Client: The target is the Mor transcription activator domain-containing protein from Magnetococcales.

Target sequence: MTHQTEQSRLAELDKNDLTQLMREVADVIGLPDTQKIVQHYQGTRIFIPRLTKCQHHLSTLLGMAQARLLSEYFGGETLTIPRMASVLRHQRNREIIRRYDAGETVRTLAHAYQLTDRQIYTILTCGVAA

Starting nanobody, numbered sequentially along its chain: QVQLQESGGGLVQSGGSLRLSCAASRNIISKMIMGWYRQAPGNQRELVASISTKGEIAYVDSVKGRFTISRDIAENTVYLQMNSLNPEDTAVYYCKGLLRVGGKRENYWGKGTQVTVSS

Modelled complex:
Amino acid sequence: MTHQTEQSRLAELDKNDLTQLMREVADVIGLPDTQKIVQHYQGTRIFIPRLTKCQHHLSTLLGMAQARLLSEYFGGETLTIPRMASVLRHQRNREIIRRYDAGETVRTLAHAYQLTDRQIYTILTCGVAA
Amino acid sequence: QVQLQESGGGLVQSGGSLRLSCAASRNIISKMIMGWYRQAPGNQRELVASISTKGEIAYVDSVKGRFTISRDIAENTVYLQMNSLNPEDTAVYYCKGLLRVGGKRENYWGKGTQVTVSS
């Protein structure tokens, strides 16, 4: 079994692990560049200018083409960027629910994810945000 | 109300080319960010290429140099020229229009066209 870095785990995320806003961003600039935004700005709010210049931090991170697309669709708005920990927790919880629905027991899941049985029940009743 | 219809998909050998078309039901292509997306079996739908309202173009890294997005505003059509195809390009390809008017955002999906690349 190999250790995975945080960047490796993030590279395995899909759009369903993101907030609705970040899914919309991914529809505009693509998932890889959206993951760069989450990775770089997590837990902050970033203002999207209506006209993006080459020295802007979004242009530096994404390149001019993607930064200009953001400006066209989100210009004048402030985007709230989710925390990385929240994204990873949603990914974990979604997989827990999938495995439970596939027949695995609460005890097995608690052991596999190093959570208590109570924490597993909370995820199963409250959903991926627990 | 905008309807998008893709065409041009099909079966092609590895190394081959296809040209996809996306026809809009209204004369609105110049007012939307237009994009091509693809979804392979078991995968999520992902952006491939886009063209802004001003004609600025962006590609994801996996298709740069092989795919070309273009549009013909007079014909209300967006194109995706796909060259040097390989089996990993096999997917249903969708066209999408992203419209922002008066702060309101709307998007419109086409129904998709299958592209299959054989080895």

Consultant: Every structure and binding outcome here is computed rather than measured.

Client: Does the first step, T53Y/L98Y, give the nanobody better affinity than it starts with?

Consultant: No, predicted affinity is far poorer. In our baseline, the starting design, T53 in CDR2 hydrogen-bonds to target E72, while L98 in CDR3 rests against target V28 and Y73. The variant has no reliable placement on the target. Tyrosine may be too bulky at either site, but the effects cannot be separated.

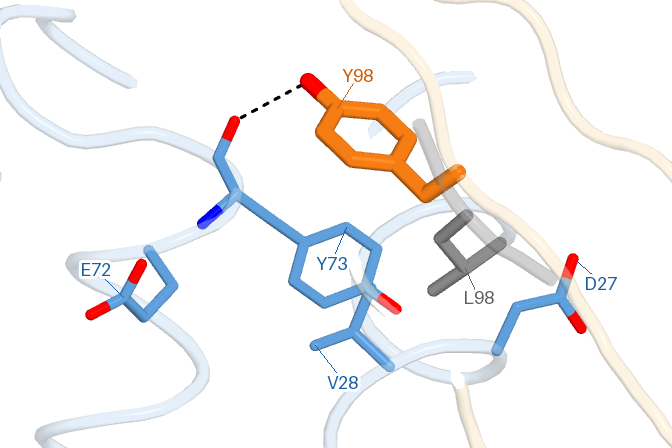
L98Y near target V28 and Y73, with the old side chain gray, the new one orange and target residues blue. Only one of the repeated predictions is pictured each time, with dashes for its possible hydrogen bonds; some don't hold up in repeat predictions, and the text doesn't count them.

Client: Is S52T/R100G worth pursuing for binding?

Consultant: No, it is predicted to bind far worse. S52 in CDR2 hydrogen-bonds to target E72. R100 in CDR3 forms a salt bridge with target E77, lies against Y73 and hydrogen-bonds to the target backbone at Y73 and G75. Glycine has no side chain to do that work, and no convincing complex emerges, though either mutation could be responsible.

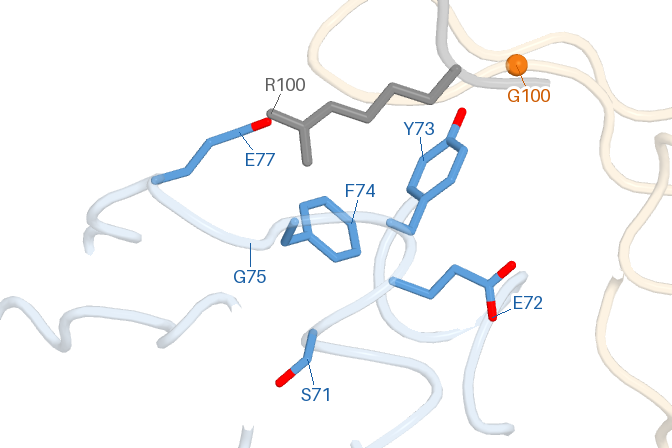
R100G beside target Y73, G75 and E77.

Client: I'm deciding whether to order I33L. Does it bind better or worse than the baseline?

Consultant: Worse; predicted binding drops. I33 in CDR1 nestles against L69, E72 and Y73 on a target helix. Leucine is similarly hydrophobic but branches differently, so shape probably matters, although its own contacts are uncertain.

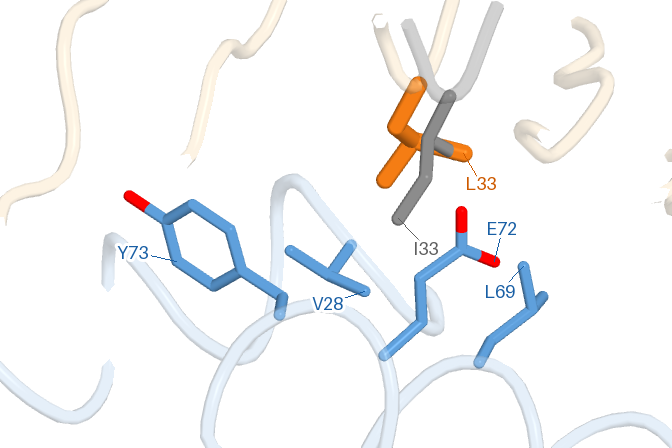
I33L among target V28, L69, E72 and Y73.

Client: Does S52T alone improve affinity?

Consultant: No, computed affinity is much poorer. Threonine keeps a hydroxyl like the one S52 offers target E72, yet the variant has no dependable binding geometry. Its added methyl group may crowd the site or turn the hydroxyl away.

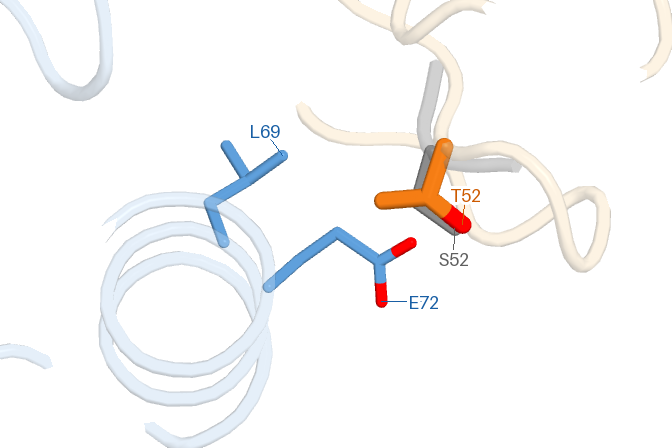
S52T next to target L69 and E72.

Client: Is K54F/R105K worth following up?

Consultant: No, modelled binding is far worse. K54 in CDR2 only grazes target E72, whereas R105 in CDR3 lies against target Y73 and F74 and pairs with E77. Lysine keeps the charge but lacks arginine's flat guanidinium group, which suits aromatic neighbours. That might explain the unresolved complex, but so might the new phenylalanine.

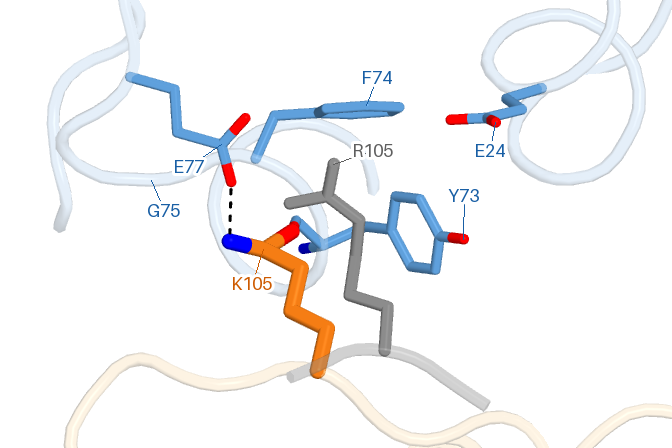
R105K near target Y73, F74 and E77.

Client: If I order T53P/L98Y, should I expect better or worse binding?

Consultant: Worse; predicted binding falls sharply. Proline has neither a hydroxyl nor a backbone NH to donate to target E72, and tyrosine again enlarges the side chain facing target V28 and Y73. The variant's placement is uncertain, and neither mutation can be singled out.

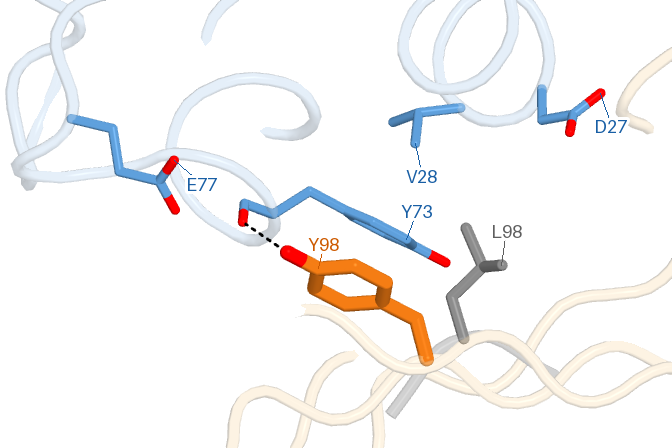
L98Y with target D27, V28, Y73 and E77.

Client: Does R100W give better affinity than the baseline?

Consultant: No, expected affinity is far poorer, with no trustworthy bound structure. Tryptophan could in principle stack against target Y73, but it cannot replace the salt bridge to target E77. A large, flat side chain alone appears insufficient here.

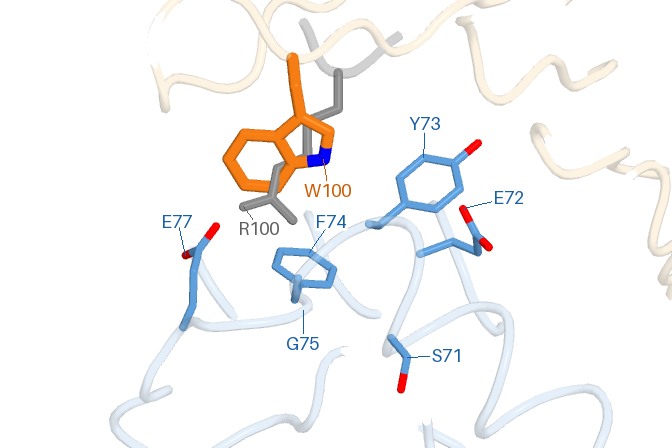
R100W alongside target Y73, G75 and E77.

Client: Is R105Y worth pursuing?

Consultant: No, it is predicted to bind much worse. Tyrosine might seem a good partner for target Y73 and F74, but it gives up the positive charge that pairs with target E77. Its contacts cannot be assigned, so blaming the lost charge is an inference.

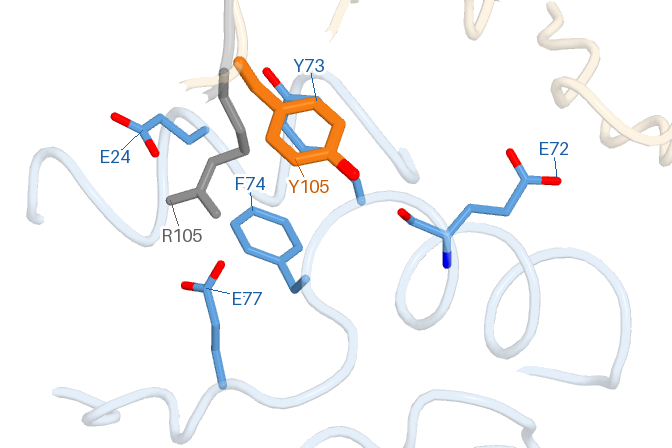
R105Y laid onto the baseline's pose, near target Y73, F74 and E77.

Client: I'm considering T53D. Does it bind better or worse?

Consultant: Worse; computed binding drops steeply. T53 hydrogen-bonds to target E72 through both backbone and side chain. Aspartate replaces the hydroxyl donor with a negative charge that probably repels the glutamate, and the nanobody finds no clear position.

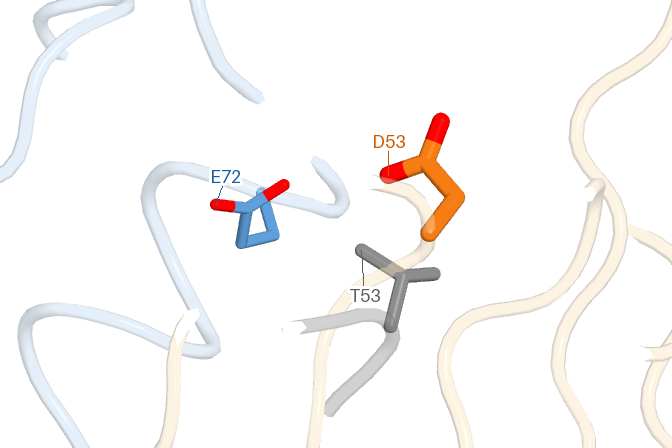
T53D beside target E72.

Client: Does R100Q/R105S raise affinity?

Consultant: No, predicted affinity is far lower. Both replacements can form hydrogen bonds, but neither can form a salt bridge with target E77, and serine offers little surface to target Y73 and F74. No reliable complex results, which suggests that polarity alone cannot replace this arginine pair.

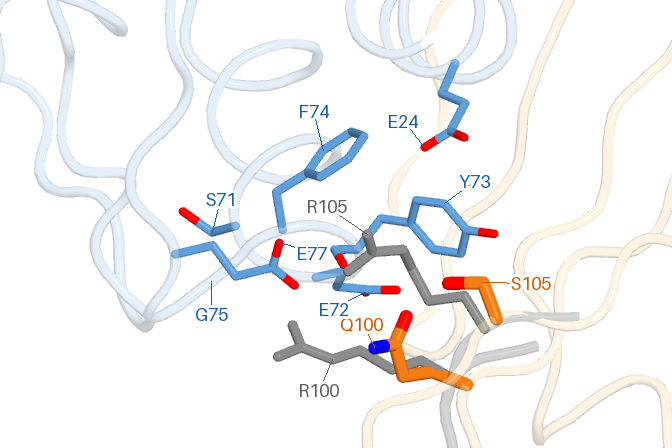
R100Q/R105S superimposed on the baseline's pose, near target Y73, F74, G75 and E77.

Client: Is T53S worth taking further?

Consultant: Yes, it is predicted to bind better, and it becomes the baseline. Serine keeps the backbone and side-chain hydrogen bonds to target E72, while threonine's packing against that residue disappears. The hydroxyl seems to be the useful part, though the contacts do not explain why losing the methyl helps.

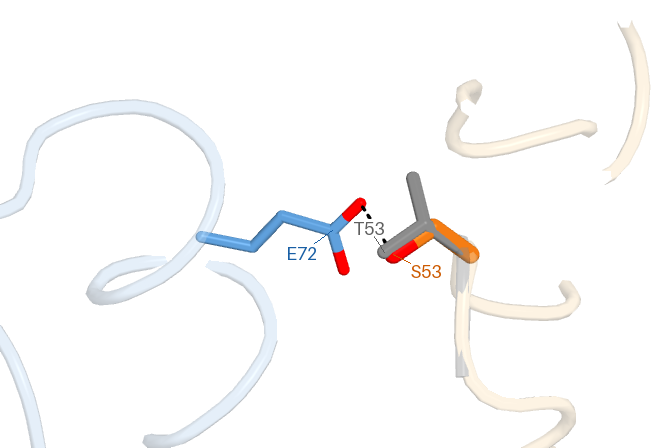
T53S beside target E72.

Client: On that baseline, would S52G/E56D bind better or worse?

Consultant: Better; predicted binding improves, and both CDR2 mutations carry forward. With S53 in place, S52 only brushes target L69 and E72, and glycine does likewise. The shorter D56 keeps E56's salt bridge to target R68 and adds packing against target A65, R68 and L69.

Hydrogen bonds also appear elsewhere: the backbone of binder R45 reaches target K15, and binder S50 and R105 reach the target backbone at V28 and Y73, respectively. Smaller side chains may let the nanobody settle closer, but neither mutation can take the credit alone.

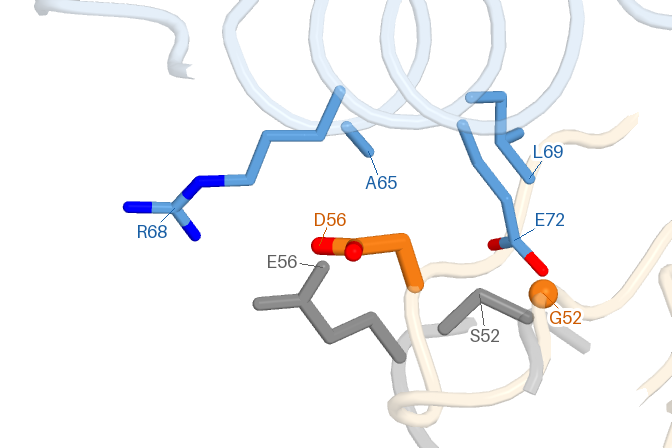
S52G/E56D with target A65, R68, L69 and E72.

Client: Does adding I33V give better affinity?

Consultant: No, modelled affinity is far poorer. Valine still touches target E72 but loses L69 and Y73, and binder R105 loses its hydrogen bond to the target Y73 backbone. Binder A58 gains packing against target Q66, and R105 a salt bridge to target E24, apparently without compensating. Valine is probably too short for this hydrophobic patch.

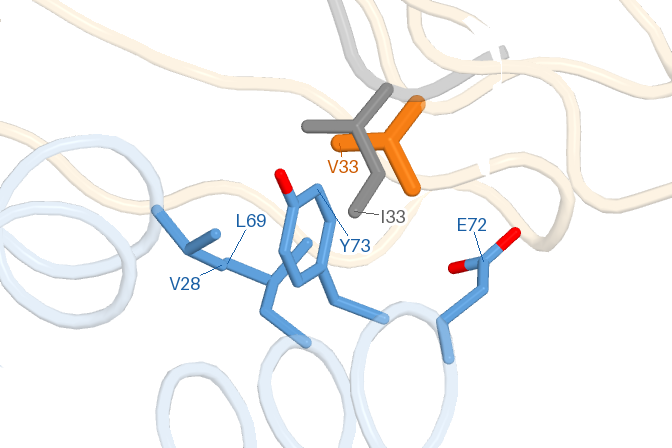
I33V among target V28, L69, E72 and Y73.

Client: Is S50L worth pursuing for binding?

Consultant: No, it is expected to bind worse. This CDR2 position trades a hydrogen bond to the target V28 backbone for packing against target V28 and L69. The contacts with target Q66 and E24 appear again, but binder R45 and R105 lose their new hydrogen bonds, and D56 leaves target A65. The larger side chain may shift how the nanobody sits.

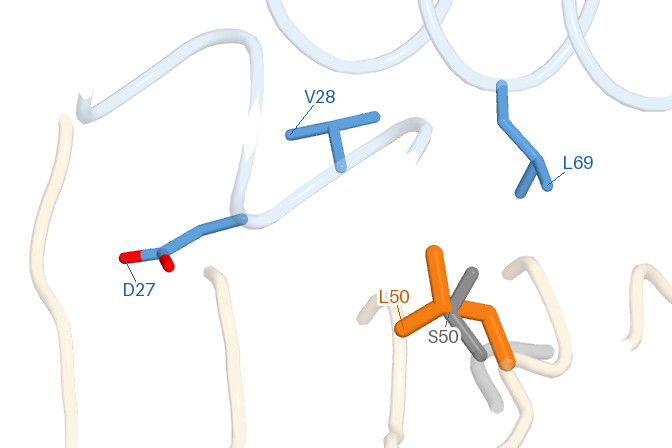
S50L near target D27, V28 and L69.

Client: I'm weighing an order for G52K/D56Y. Better or worse than the baseline?

Consultant: Worse; predicted binding drops a long way, with no credible bound arrangement. Both mutations add bulk facing the target helix, and tyrosine removes the charge that pairs with target R68. Crowding, the lost salt bridge or both could be responsible.

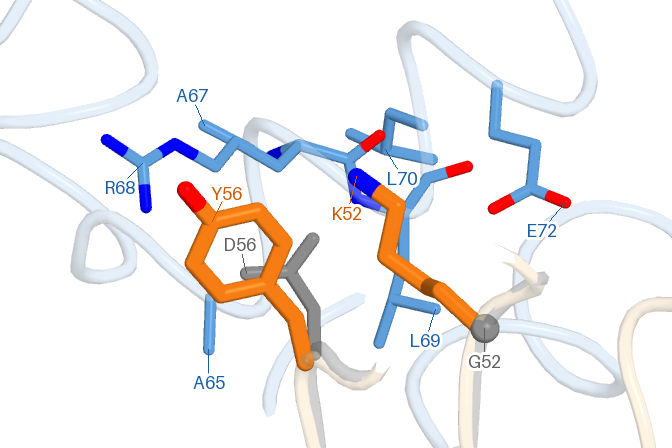
G52K/D56Y laid onto the baseline's pose, near target A65, R68, L69 and E72.

Client: Does I33P/R105Q improve on the baseline's affinity?

Consultant: No, computed affinity is much poorer. Proline constrains the backbone and is unlikely to match isoleucine's fit against target L69, E72 and Y73, while glutamine lacks the charge for target E77. The variant cannot be placed reliably, and each mutation's share is unknown.

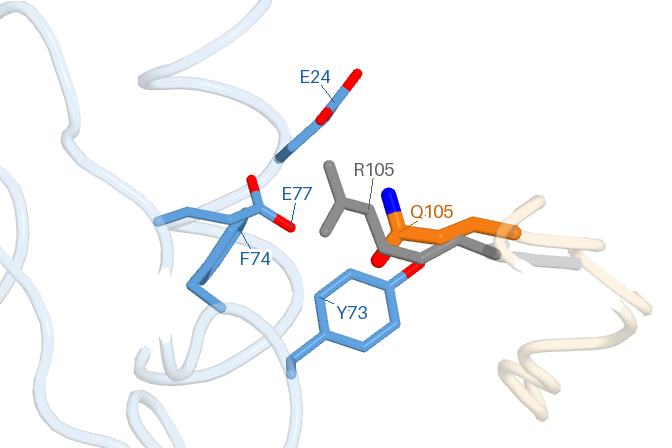
R105Q superimposed on the baseline's pose, near target E24, Y73, F74 and E77.

Client: Which design comes out best overall?

Consultant: The one carrying S52G/T53S/E56D. Its predicted binding is far better than the starting design's, with moderate confidence in the modelled interface.

Its sequence: QVQLQESGGGLVQSGGSLRLSCAASRNIISKMIMGWYRQAPGNQRELVASIGSKGDIAYVDSVKGRFTISRDIAENTVYLQMNSLNPEDTAVYYCKGLLRVGGKRENYWGKGTQVTVSS

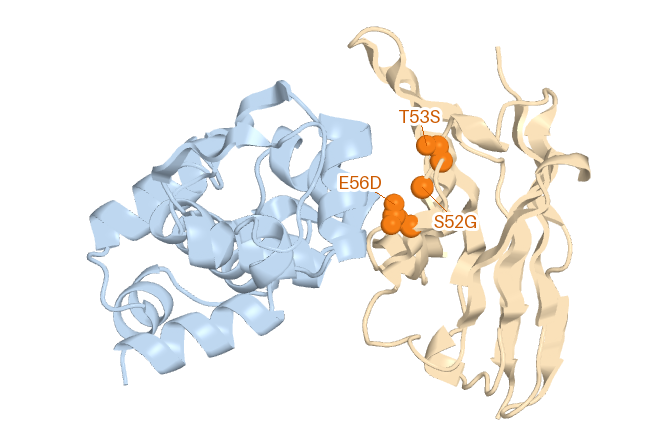
The whole final complex, with the target pale blue, the binder pale orange and side chains that differ from the start as orange spheres.

Client: What does this target want from a binder?

Consultant: The predictions favor small CDR2 residues against the target helix running through A65 to Y73. That means a serine at binder position 53 for target E72, and glycine at 52 together with a short acidic residue at 56 for target R68. Binder S50 adds a hydrogen bond to the target V28 backbone and does better than leucine. At binder position 33, isoleucine suits target L69 and Y73 better than leucine or valine does.

In CDR3 they favor arginines at 100 and 105, which combine charge for target E77, backbone hydrogen bonds and packing around target Y73 and F74, even though binder R100 sits near the like-charged target R50.

Other modelled contacts support the interface, though no step isolates their value. Binder Y37 and K96 engage target D27, binder L98 and N107 meet target Y73, and framework Q44, R45 and L47 reach target D14, K15 and the I29–G30 stretch, respectively.

The predictions argue against adding bulk in CDR2, placing an acid at binder position 53 beside target E72, reshaping I33 or replacing either of those CDR3 arginines.